# Nanobody recognition of a DUF4170 domain-containing protein

The target is the DUF4170 domain-containing protein from Sphingomonadaceae.

Target sequence: MSKMHLVFGGRVTDPRGLDYGDLSKIDVVGFFPDYKSAENAWRGAAQRTVDDAEMKYVIVHLHKLLEPDLD

Starting nanobody, the first parent, numbered sequentially along the chain: EVQLVESGGGLVQAGGSLRLSCAASGFTIINLDAYWYRQAPGKEREWVAAISFVGSPWYADSVKGRFTISRDNSKNTVYLQMNSLKPEDTAVYYCNVDNHHNLDDSWSYWGQGTQVTVSS

Folding the sequences together gives this model.
């Protein structure tokens, strides 16, 4: 079953959180139909920026926000 | 059962070295960021070092050049190599892991700590 995921990242000011310093420079990696494809993209983006410790990528489970409330 | 257990602490003279280990069981650390914190008596817990799931390290200014964080995913373990120890490094050291990269399914887990005492 398809479940929409979003992967994005950017430069954080603190390794302990997700406080992105410049929201105009967020790298939107893309939308993915399942967790496995999102995880692959997330890992790839993090690996490509491994020499820049300030870059931090995340996965958002968008399907949880898009599922209708069934009466 | 989920556990995160620190080991390797002890008493060491100033200028000495210790290597801390943080072993995880009941879950894998391969996709997790890992952190070391420390807390001295009467002080707030402070961040010491971080290592991303891909191995990118980040250090507090007070330990740069003396401490090295590393990870071995095949042993499900995070390490902190502490060299050139000072009495000011005396504290209980805590290991922490999280999956904050999963924004709407994130969690964090802490070890119980290991004591490091540096005598002058």
């Amino acid at each position: 079953m398809s479940k929409m995921h979003l992967v994005f990242g950017g430069r954080v000011t603190d390794p302990r959180g997700l406080d992105y310093g410049d929201l105009s420079k967020i790298d939107v990696v893309g939308f993915f139909p399942d967790y496995k494809s999102a995880e692959n993209a997330w890992r790839g983006a993090a690996q490509r920026t491994v020499d820049d410790a300030e870059m931090k990528y995340v996965i958002v489970h968008l399907h949880k926000l898009l599922e209708p409330d069934l009466d | 059962e989920v556990q995160l257990v620190e080991s390797g602490g002890g008493l060491v003279q100033a200028g000495g070295s210790l290597r801390l280990s943080c072993a995880a069981s009941g879950f894998t650390i391969i996709n997790l960021d890992a952190y070391w914190y420390r807390q001295a008596p009467g002080k707030e817990r402070e961040w010491v070092a971080a290592i991303s799931f891909v191995g990118s390290p980040w250090y507090a200014d007070s330990v740069k050049g003396r401490f090295t964080i590393s990870r071995d995913n095949s042993k499900n373990t995070v390490y902190l190599q502490m060299n050139s120890l000072k009495p000011e490094d005396t504290a209980v050291y805590y290991c922490n892991v999280d999956n904050h990269h999963n924004l709407d399914d994130s969690w964090s887990y802490w070890g119980q700590g290991t004591q490091v005492t540096v005598s002058s």

Every structure and every binding effect described here is computed, not measured.

## The CDR1 tip and the CDR2 loop

The first variant carries Asn31Trp and Asp105Arg. In the parent, Asn31 of CDR1 hydrogen-bonds to the target's Glu39 and Arg43 and rests against its Trp42, while Asp105 of CDR3 has only a marginal contact with Lys64. In terms of binding, this pair is predicted to be a step backward from the parent, which stays in place. Trp31 now packs on Arg43 alone, and Arg105 finds no lasting partner. A likely reason is that the indole cannot replace the polar links the small amide makes to two charged residues, though the pair does not show which replacement costs more.

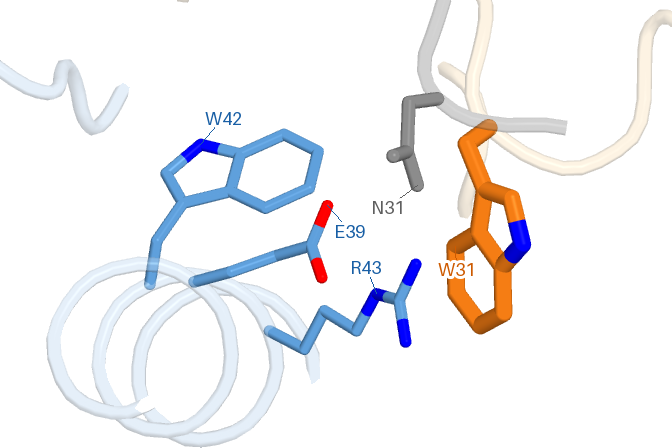
Asn31Trp near target residues Glu39, Trp42 and Arg43, with the old side chain in gray, the new one in orange and the target's residues in blue. In every panel, a dashed line is a polar contact in that particular model; the text goes by what most predictions agree on, which may be fewer bonds.

The next variant moves to CDR2 with Ser56Met and Pro57Met. The side chain of Ser56 hydrogen-bonds to the backbone of the target's Val50 and packs on Ala53; Pro57 touches Ala53 only lightly. If these two replacements go ahead, the parent is expected to remain the better binder of the target. Met56 packs on Val50 and Ala53 without the hydrogen bond, Met57 makes no stable contact, and the neighboring Trp58 loses its packing on Val12 and Asp14. That loosening around Trp58 may contribute, but the two methionines are not tested apart.

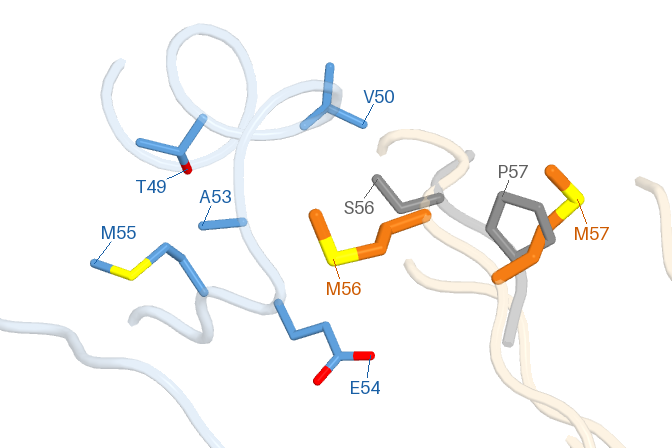
Ser56Met and Pro57Met beside target residues Thr49, Val50, Ala53, Glu54 and Met55.

Two other CDR2 positions change in the variant with Ala50Ser and Phe53Lys. Ala50 packs on the target's Pro15, and Phe53 lies against Trp42, Arg43 and Ala46. The variant's predicted binding to the target underperforms the parent by a large margin. The model does not place the new side chains reliably, so there are no new contacts to interpret. Lysine is a plausible culprit, since it swaps an aromatic ring for a positive charge in a spot next to Arg43, but Ala50Ser came with it.

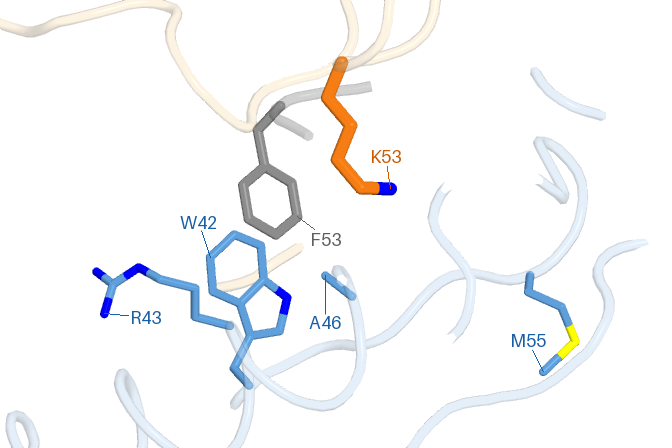
Phe53Lys near target residues Trp42, Arg43, Ala46 and Met55.

## CDR1 Tyr35 and the center of CDR3

Tyr35Gln and Leu103Glu come together in the next variant. The binder's Tyr35 uses its side chain to hydrogen-bond to the backbone of the target's Pro15 and packs on Arg16. Leu103 packs on Leu18, Val58 and Val60, and its backbone pairs with that of Ile59. The binder with both replacements is modelled as a weaker hit than the parent. Gln35 makes no lasting contact, and Glu103 keeps only the backbone pairing, while the backbone of Ile30 gains a hydrogen bond to Arg43. A short, charged side chain is probably a poor substitute for leucine among hydrophobic residues; the share due to Gln35 is unknown.

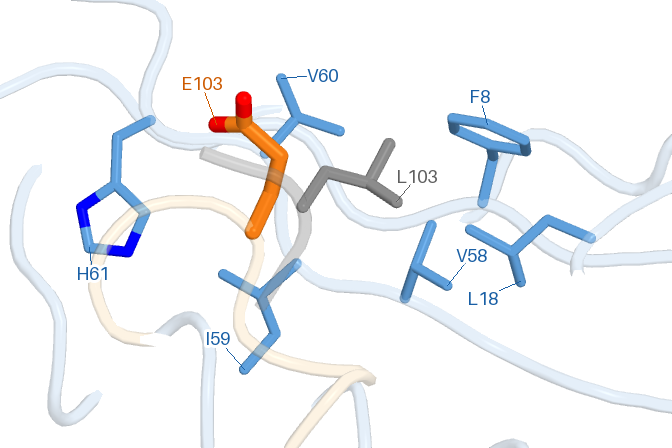
Leu103Glu among target residues Phe8, Leu18, Val58, Ile59, Val60 and His61.

The next variant combines Tyr35Arg, Phe53Val and Asp104Glu. Tyr35 and Phe53 hold the contacts already described, and the side chain of Asp104 hydrogen-bonds to the backbone of the target's His61 while packing on that residue. With all three in place, predicted binding falls. Arg35 ends up near Lys56, a residue of like charge, and Val53 reaches only Trp42. Glu104 preserves the hydrogen bond to His61 and adds packing on Val60. Elsewhere, Ile30 gains a backbone hydrogen bond to Arg43, Ala50 loses Pro15, and Leu103 loses Val60. Charge repulsion at position 35 may be part of the cause, but the trio leaves the blame unassigned.

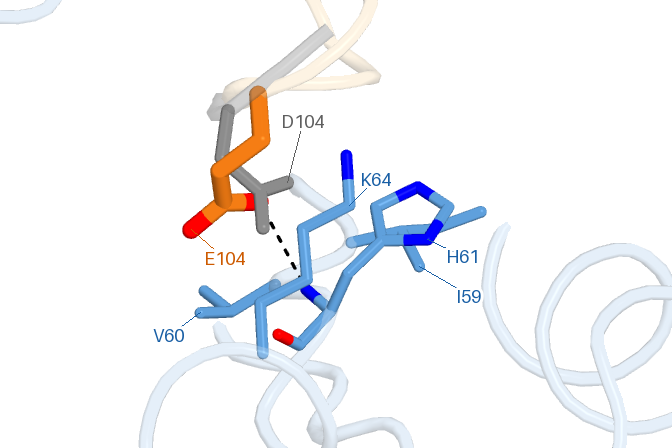
Asp104Glu near target residues Ile59, Val60, His61 and Lys64.

## CDR2 Ser56, Trp58 and the CDR3 contacts

Ser56Ala is a single replacement at a position that, in the parent, hydrogen-bonds to the backbone of Val50 and packs on Ala53. Computed for Ser56Ala: essentially unaltered binding to the target, so the parent is kept. Ala56 packs on both Val50 and Ala53. The serine's hydrogen bond therefore looks dispensable, perhaps because the small side chain still fits snugly against these two hydrophobic residues.

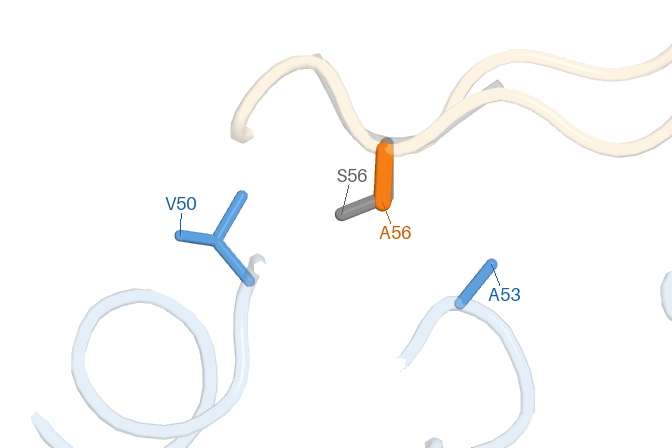
Ser56Ala beside target residues Val50 and Ala53.

The following variant joins Asp33Gln, Ser56Tyr and Leu103Arg. Asp33 has slight contact with the target's Lys56; Ser56 and Leu103 have the roles given above. In terms of binding, the trio is predicted to be neither a gain nor a loss relative to the parent, which is retained. The side chain of Gln33 hydrogen-bonds to the backbone of Pro15, Tyr56 packs on Val50, Ala53 and Glu54, and Arg103 packs on Leu18, Val58, Ile59 and Val60 with its backbone pairing intact. In exchange, Tyr35 loses its hydrogen bond to Pro15, and Trp58 loses Val12 and Asp14. These gains and losses may offset one another.

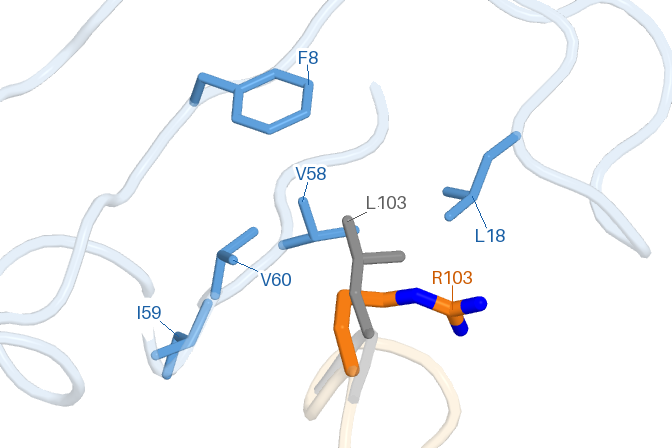
Leu103Arg among target residues Phe8, Leu18, Val58, Ile59 and Val60.

Trp58Asn tests a single CDR2 position. Trp58 covers a broad stretch of the target: Val12, Thr13, Asp14, Pro15, Ala53 and Glu54. If Trp58Asn goes ahead, the parent is predicted to be the better binder of the target. Asn58 touches only Pro15. Nearby, Tyr35 loses its hydrogen bond to Pro15 and Ala50 its packing there; in CDR3, Asn102 trades its hydrogen bond to His61 for packing, and Asp104 gains a hydrogen bond to His61. The simplest inference is that a small polar side chain cannot cover the surface a large aromatic one does.

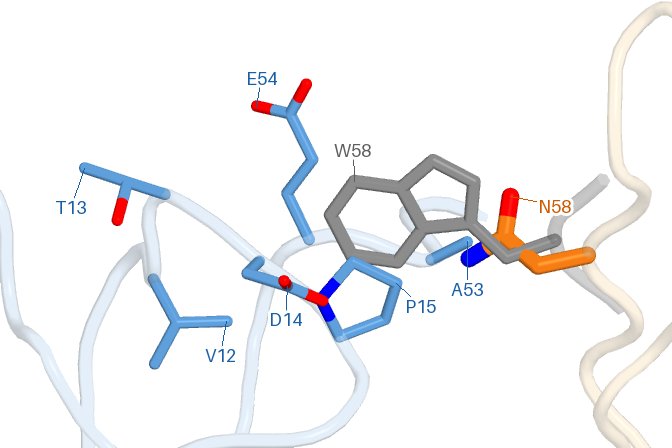
Trp58Asn near target residues Val12, Thr13, Asp14, Pro15, Ala53 and Glu54.

Asn102Leu, another single replacement, lies in CDR3. Asn102 hydrogen-bonds to the target's Tyr35 and His61 and packs on that Tyr35. The Asn102Leu variant's predicted binding to the target parallels the parent's, and the parent stays. Leu102 packs on the target's Tyr35, Ile59 and His61, and Asp104 gains a hydrogen bond to His61. Added hydrophobic contact probably makes up for the lost polar links.

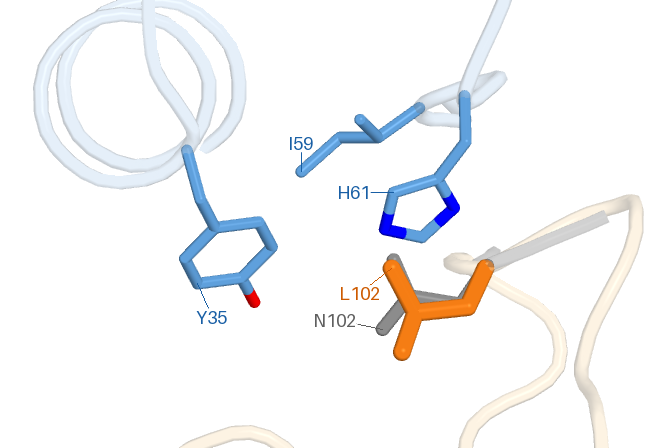
Asn102Leu beside target residues Tyr35, Ile59 and His61.

The next variant combines Phe53Gln, Leu103Met and Asp104Ile. These replace the aromatic contact with Trp42, Arg43 and Ala46, the leucine on Leu18, Val58 and Val60, and the acid that hydrogen-bonds to the backbone of His61. The binder with all three is computed to be a far weaker hit than the parent. None of the new side chains is placed with confidence, so their contacts cannot be read. Losing the ring at position 53 and the acid at position 104 could both matter, but nothing here separates them.

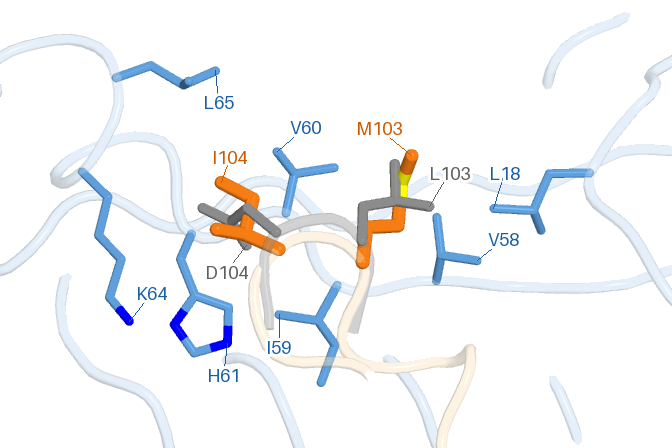
Leu103Met and Asp104Ile near target residues Leu18, Val58, Ile59, Val60, His61, Lys64 and Leu65.

## CDR3 position 103 and the surrounding loops

Leu103Pro changes one residue in the middle of CDR3, where the leucine packs on Leu18, Val58 and Val60 and its backbone pairs with Ile59. With Leu103Pro in place, predicted binding rises, and this variant becomes the parent. Pro103 keeps all three packing contacts but gives up the backbone pairing. The side chain of Asn102 now hydrogen-bonds to the backbone of Ile59 instead of to His61, and Asp104 gains a hydrogen bond to His61. Proline's restricted backbone may help hold the loop in its bound shape.

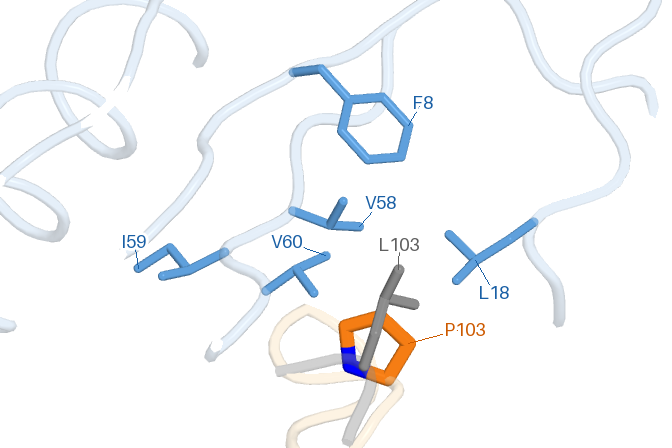
Leu103Pro among target residues Phe8, Leu18, Val58, Ile59 and Val60.

On this new parent, Asn31Asp is paired with Asn102Gln. Asn31 still bonds to Glu39 and Arg43 and packs on Trp42. Asn102 hydrogen-bonds to the target's Tyr35 and the backbone of Ile59, and packs on Tyr35 and His61. Computed for the pair: nearly unaltered binding to the target, so the parent is unchanged. Asp31 forms a salt bridge with Arg43 and stays on Trp42, but sits close to the like-charged Glu39. Gln102 hydrogen-bonds to and packs on Tyr35 and His61, without the link to Ile59. Attraction to Arg43 and repulsion from Glu39 may roughly cancel.

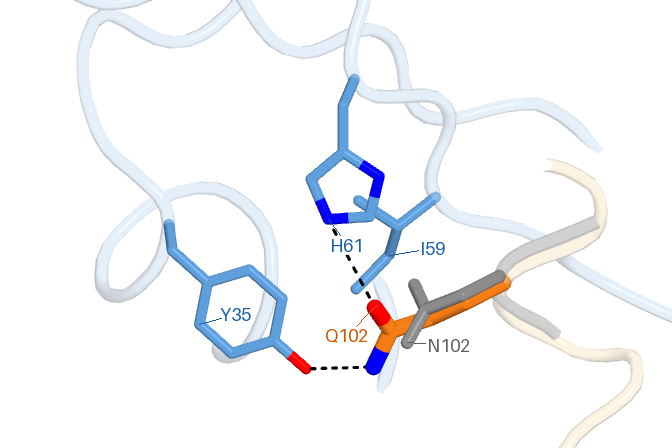
Asn102Gln near target residues Tyr35, Ile59 and His61.

Ser56Asn returns to the CDR2 serine that hydrogen-bonds to the backbone of Val50 and packs on Ala53. In terms of binding, Ser56Asn is predicted to be a step backward from the parent. Asn56 reproduces both of the serine's contacts, so its own interactions do not explain the drop. The visible losses are next door: Tyr37 no longer packs on Arg16, and Trp58 leaves Val12 and Ala53. Disturbed neighbors are thus the likelier cause.

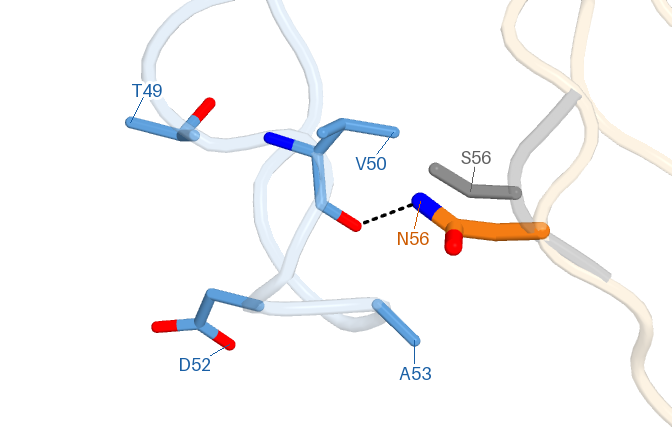
Ser56Asn beside target residues Thr49, Val50, Asp52 and Ala53.

The next variant brings Asn31Trp, Ala50Met and Phe53Met together. The residues replaced are the polar contact to Glu39 and Arg43, the small alanine on Pro15, and the aromatic ring on Trp42, Arg43 and Ala46. If the trio goes ahead, the parent is expected to be the better binder of the target by a wide margin. Trp31 packs on Trp42 and Arg43 without hydrogen bonds, Met50 keeps Pro15, and Met53 keeps Trp42 and Ala46 but not Arg43. The binder's Tyr35 gains a hydrogen bond to Lys56, while Pro103 loses Val60. The missing polar links at position 31 may contribute, yet these contact changes look too modest for so large a drop.

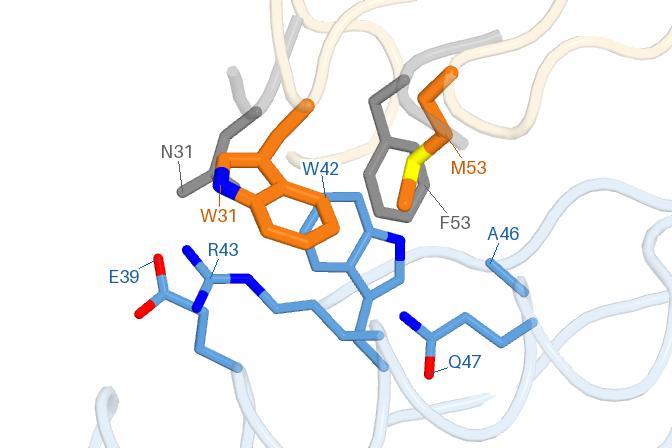
Asn31Trp and Phe53Met near target residues Glu39, Trp42, Arg43, Ala46 and Gln47.

## The CDR3 loop and the CDR2 valine

His101Gly removes a CDR3 side chain that packs on the target's Trp42; the backbone at this position pairs with Ile59. The His101Gly variant's predicted binding to the target outperforms the parent's, and glycine is carried forward. Gly101 keeps the backbone pairing, and Ser56 gains packing on Val50. On the other side of the ledger, Asn102 loses its hydrogen bond to the backbone of Ile59, and Pro103 loses Val60. The contacts alone do not account for the gain; relief from a bulky side chain is one possibility.

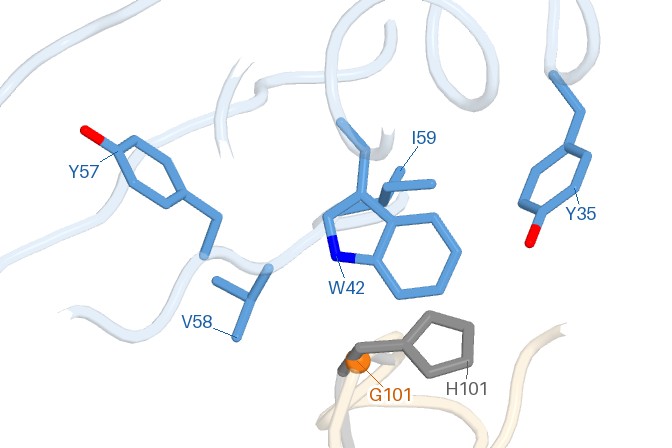
His101Gly near target residues Tyr35, Trp42, Tyr57, Val58 and Ile59.

Val54Leu adds one carbon to a CDR2 side chain that packs on the target's Ala46, Gln47 and Val50. The binder with Val54Leu is modelled as a much weaker hit than the parent, which stands. Leu54 touches the same three residues. Trp58 even gains packing on Thr13 and a side-chain hydrogen bond to the backbone of Ala53, while Ile30 loses its backbone hydrogen bond to Arg43 and Ser56 loses Val50. The site may have little room for a larger side chain, although the contacts do not explain the size of the fall.

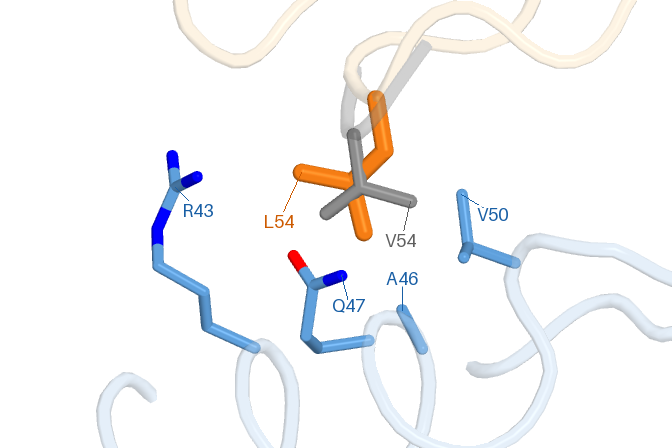
Val54Leu beside target residues Arg43, Ala46, Gln47 and Val50.

Three CDR3 replacements make up the next variant: His100Asn, Asn102Asp and Ser106Arg. His100 lightly touches Arg16, Leu18, Lys56 and Val58; Asn102 hydrogen-bonds to the target's Tyr35 and packs on Tyr35 and His61; Ser106 has no stable contact. With the trio in place, predicted binding rises, and all three are carried forward. Asn100 makes the same light touches. Asp102 hydrogen-bonds to and packs on His61, giving up Tyr35, and the side chain of Arg106 hydrogen-bonds to the backbone of Arg16. The binder's Tyr35 also gains packing on Pro15. Against this, Asp33 loses a salt bridge with Lys56, and Asp104 loses packing on Val60 and a hydrogen bond to His61. The new polar contact from Arg106 may help, but no single replacement can claim the gain.

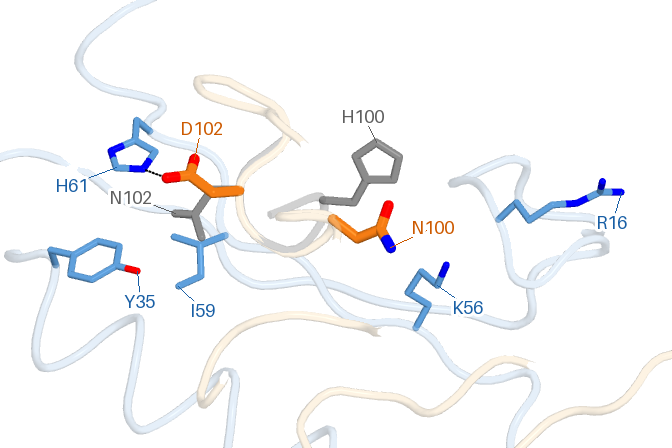
Asn102Asp and His100Asn near target residues Arg16, Tyr35, Lys56, Ile59 and His61.

Asn100Ile and Asp105Asn are the next pair. Asn100 has only the light touches just described, and Asp105 makes no stable contact. Computed for the pair: tighter binding to the target, so both enter the parent. Ile100 packs on Gly17, Leu18 and Lys56, Asn105 hydrogen-bonds to His61 and Lys64, and the salt bridge between Asp33 and Lys56 returns. A hydrophobic side chain plausibly suits the ground beside Leu18 better than a polar one, though Asn105 may deserve part of the credit.

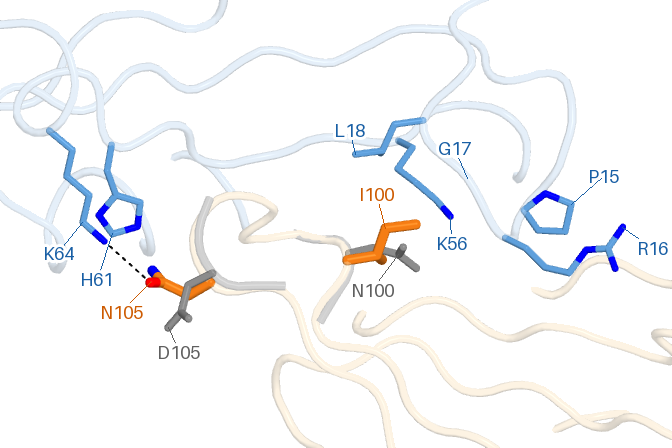
Asn100Ile and Asp105Asn near target residues Pro15, Arg16, Gly17, Leu18, Lys56, His61 and Lys64.

## The overall best design

That last variant is the overall best, predicted to bind far better than the starting nanobody. It differs from the start only in CDR3: His100Ile, His101Gly, Asn102Asp, Leu103Pro, Asp105Asn and Ser106Arg.

Final nanobody: EVQLVESGGGLVQAGGSLRLSCAASGFTIINLDAYWYRQAPGKEREWVAAISFVGSPWYADSVKGRFTISRDNSKNTVYLQMNSLKPEDTAVYYCNVDNIGDPDNRWSYWGQGTQVTVSS

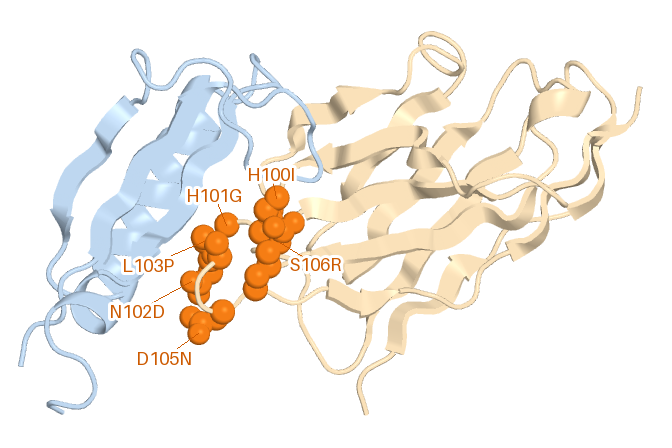
The whole final complex, with the target in pale blue, the binder in pale orange and the side chains that differ from the start as orange spheres.

## What this target wants from a binder

The predictions favor leaving the CDR1 and CDR2 contacts largely alone and improving CDR3. Position 58 needs a broad aromatic side chain, since Trp58Asn alone weakens predicted binding. Position 54 favors valine: leucine alone brings a large predicted loss. Phe53 belongs against Trp42, Arg43 and Ala46. Lysine, valine, glutamine and methionine there all appear in weaker variants, though always with other replacements.

At position 31, a compact polar side chain suits Glu39 and Arg43. Asparagine works, aspartate is tolerated alongside Asn102Gln, and tryptophan appears only in weaker combinations. Tyr35 and Ala50 are also best kept, on similarly shared evidence. Position 56 accepts alanine but not asparagine when each is tried alone, so keeping a hydrogen bond there is no guarantee of a good result.

In CDR3, proline at 103 and glycine at 101 are each favored on their own evidence. Position 102 is more permissive: leucine alone holds level, and aspartate belongs to a successful trio. Asp104 is worth keeping, with the caution that its alternatives were tried only in combinations. Isoleucine at 100, asparagine at 105 and arginine at 106 are promising, but their separate contributions are unresolved.

The main things to avoid are a positive charge at position 35 near Lys56, a short acidic side chain at 103 among Leu18, Val58 and Val60, and extra bulk at 54. The first two cautions rest on combined replacements; the third rests on a single one.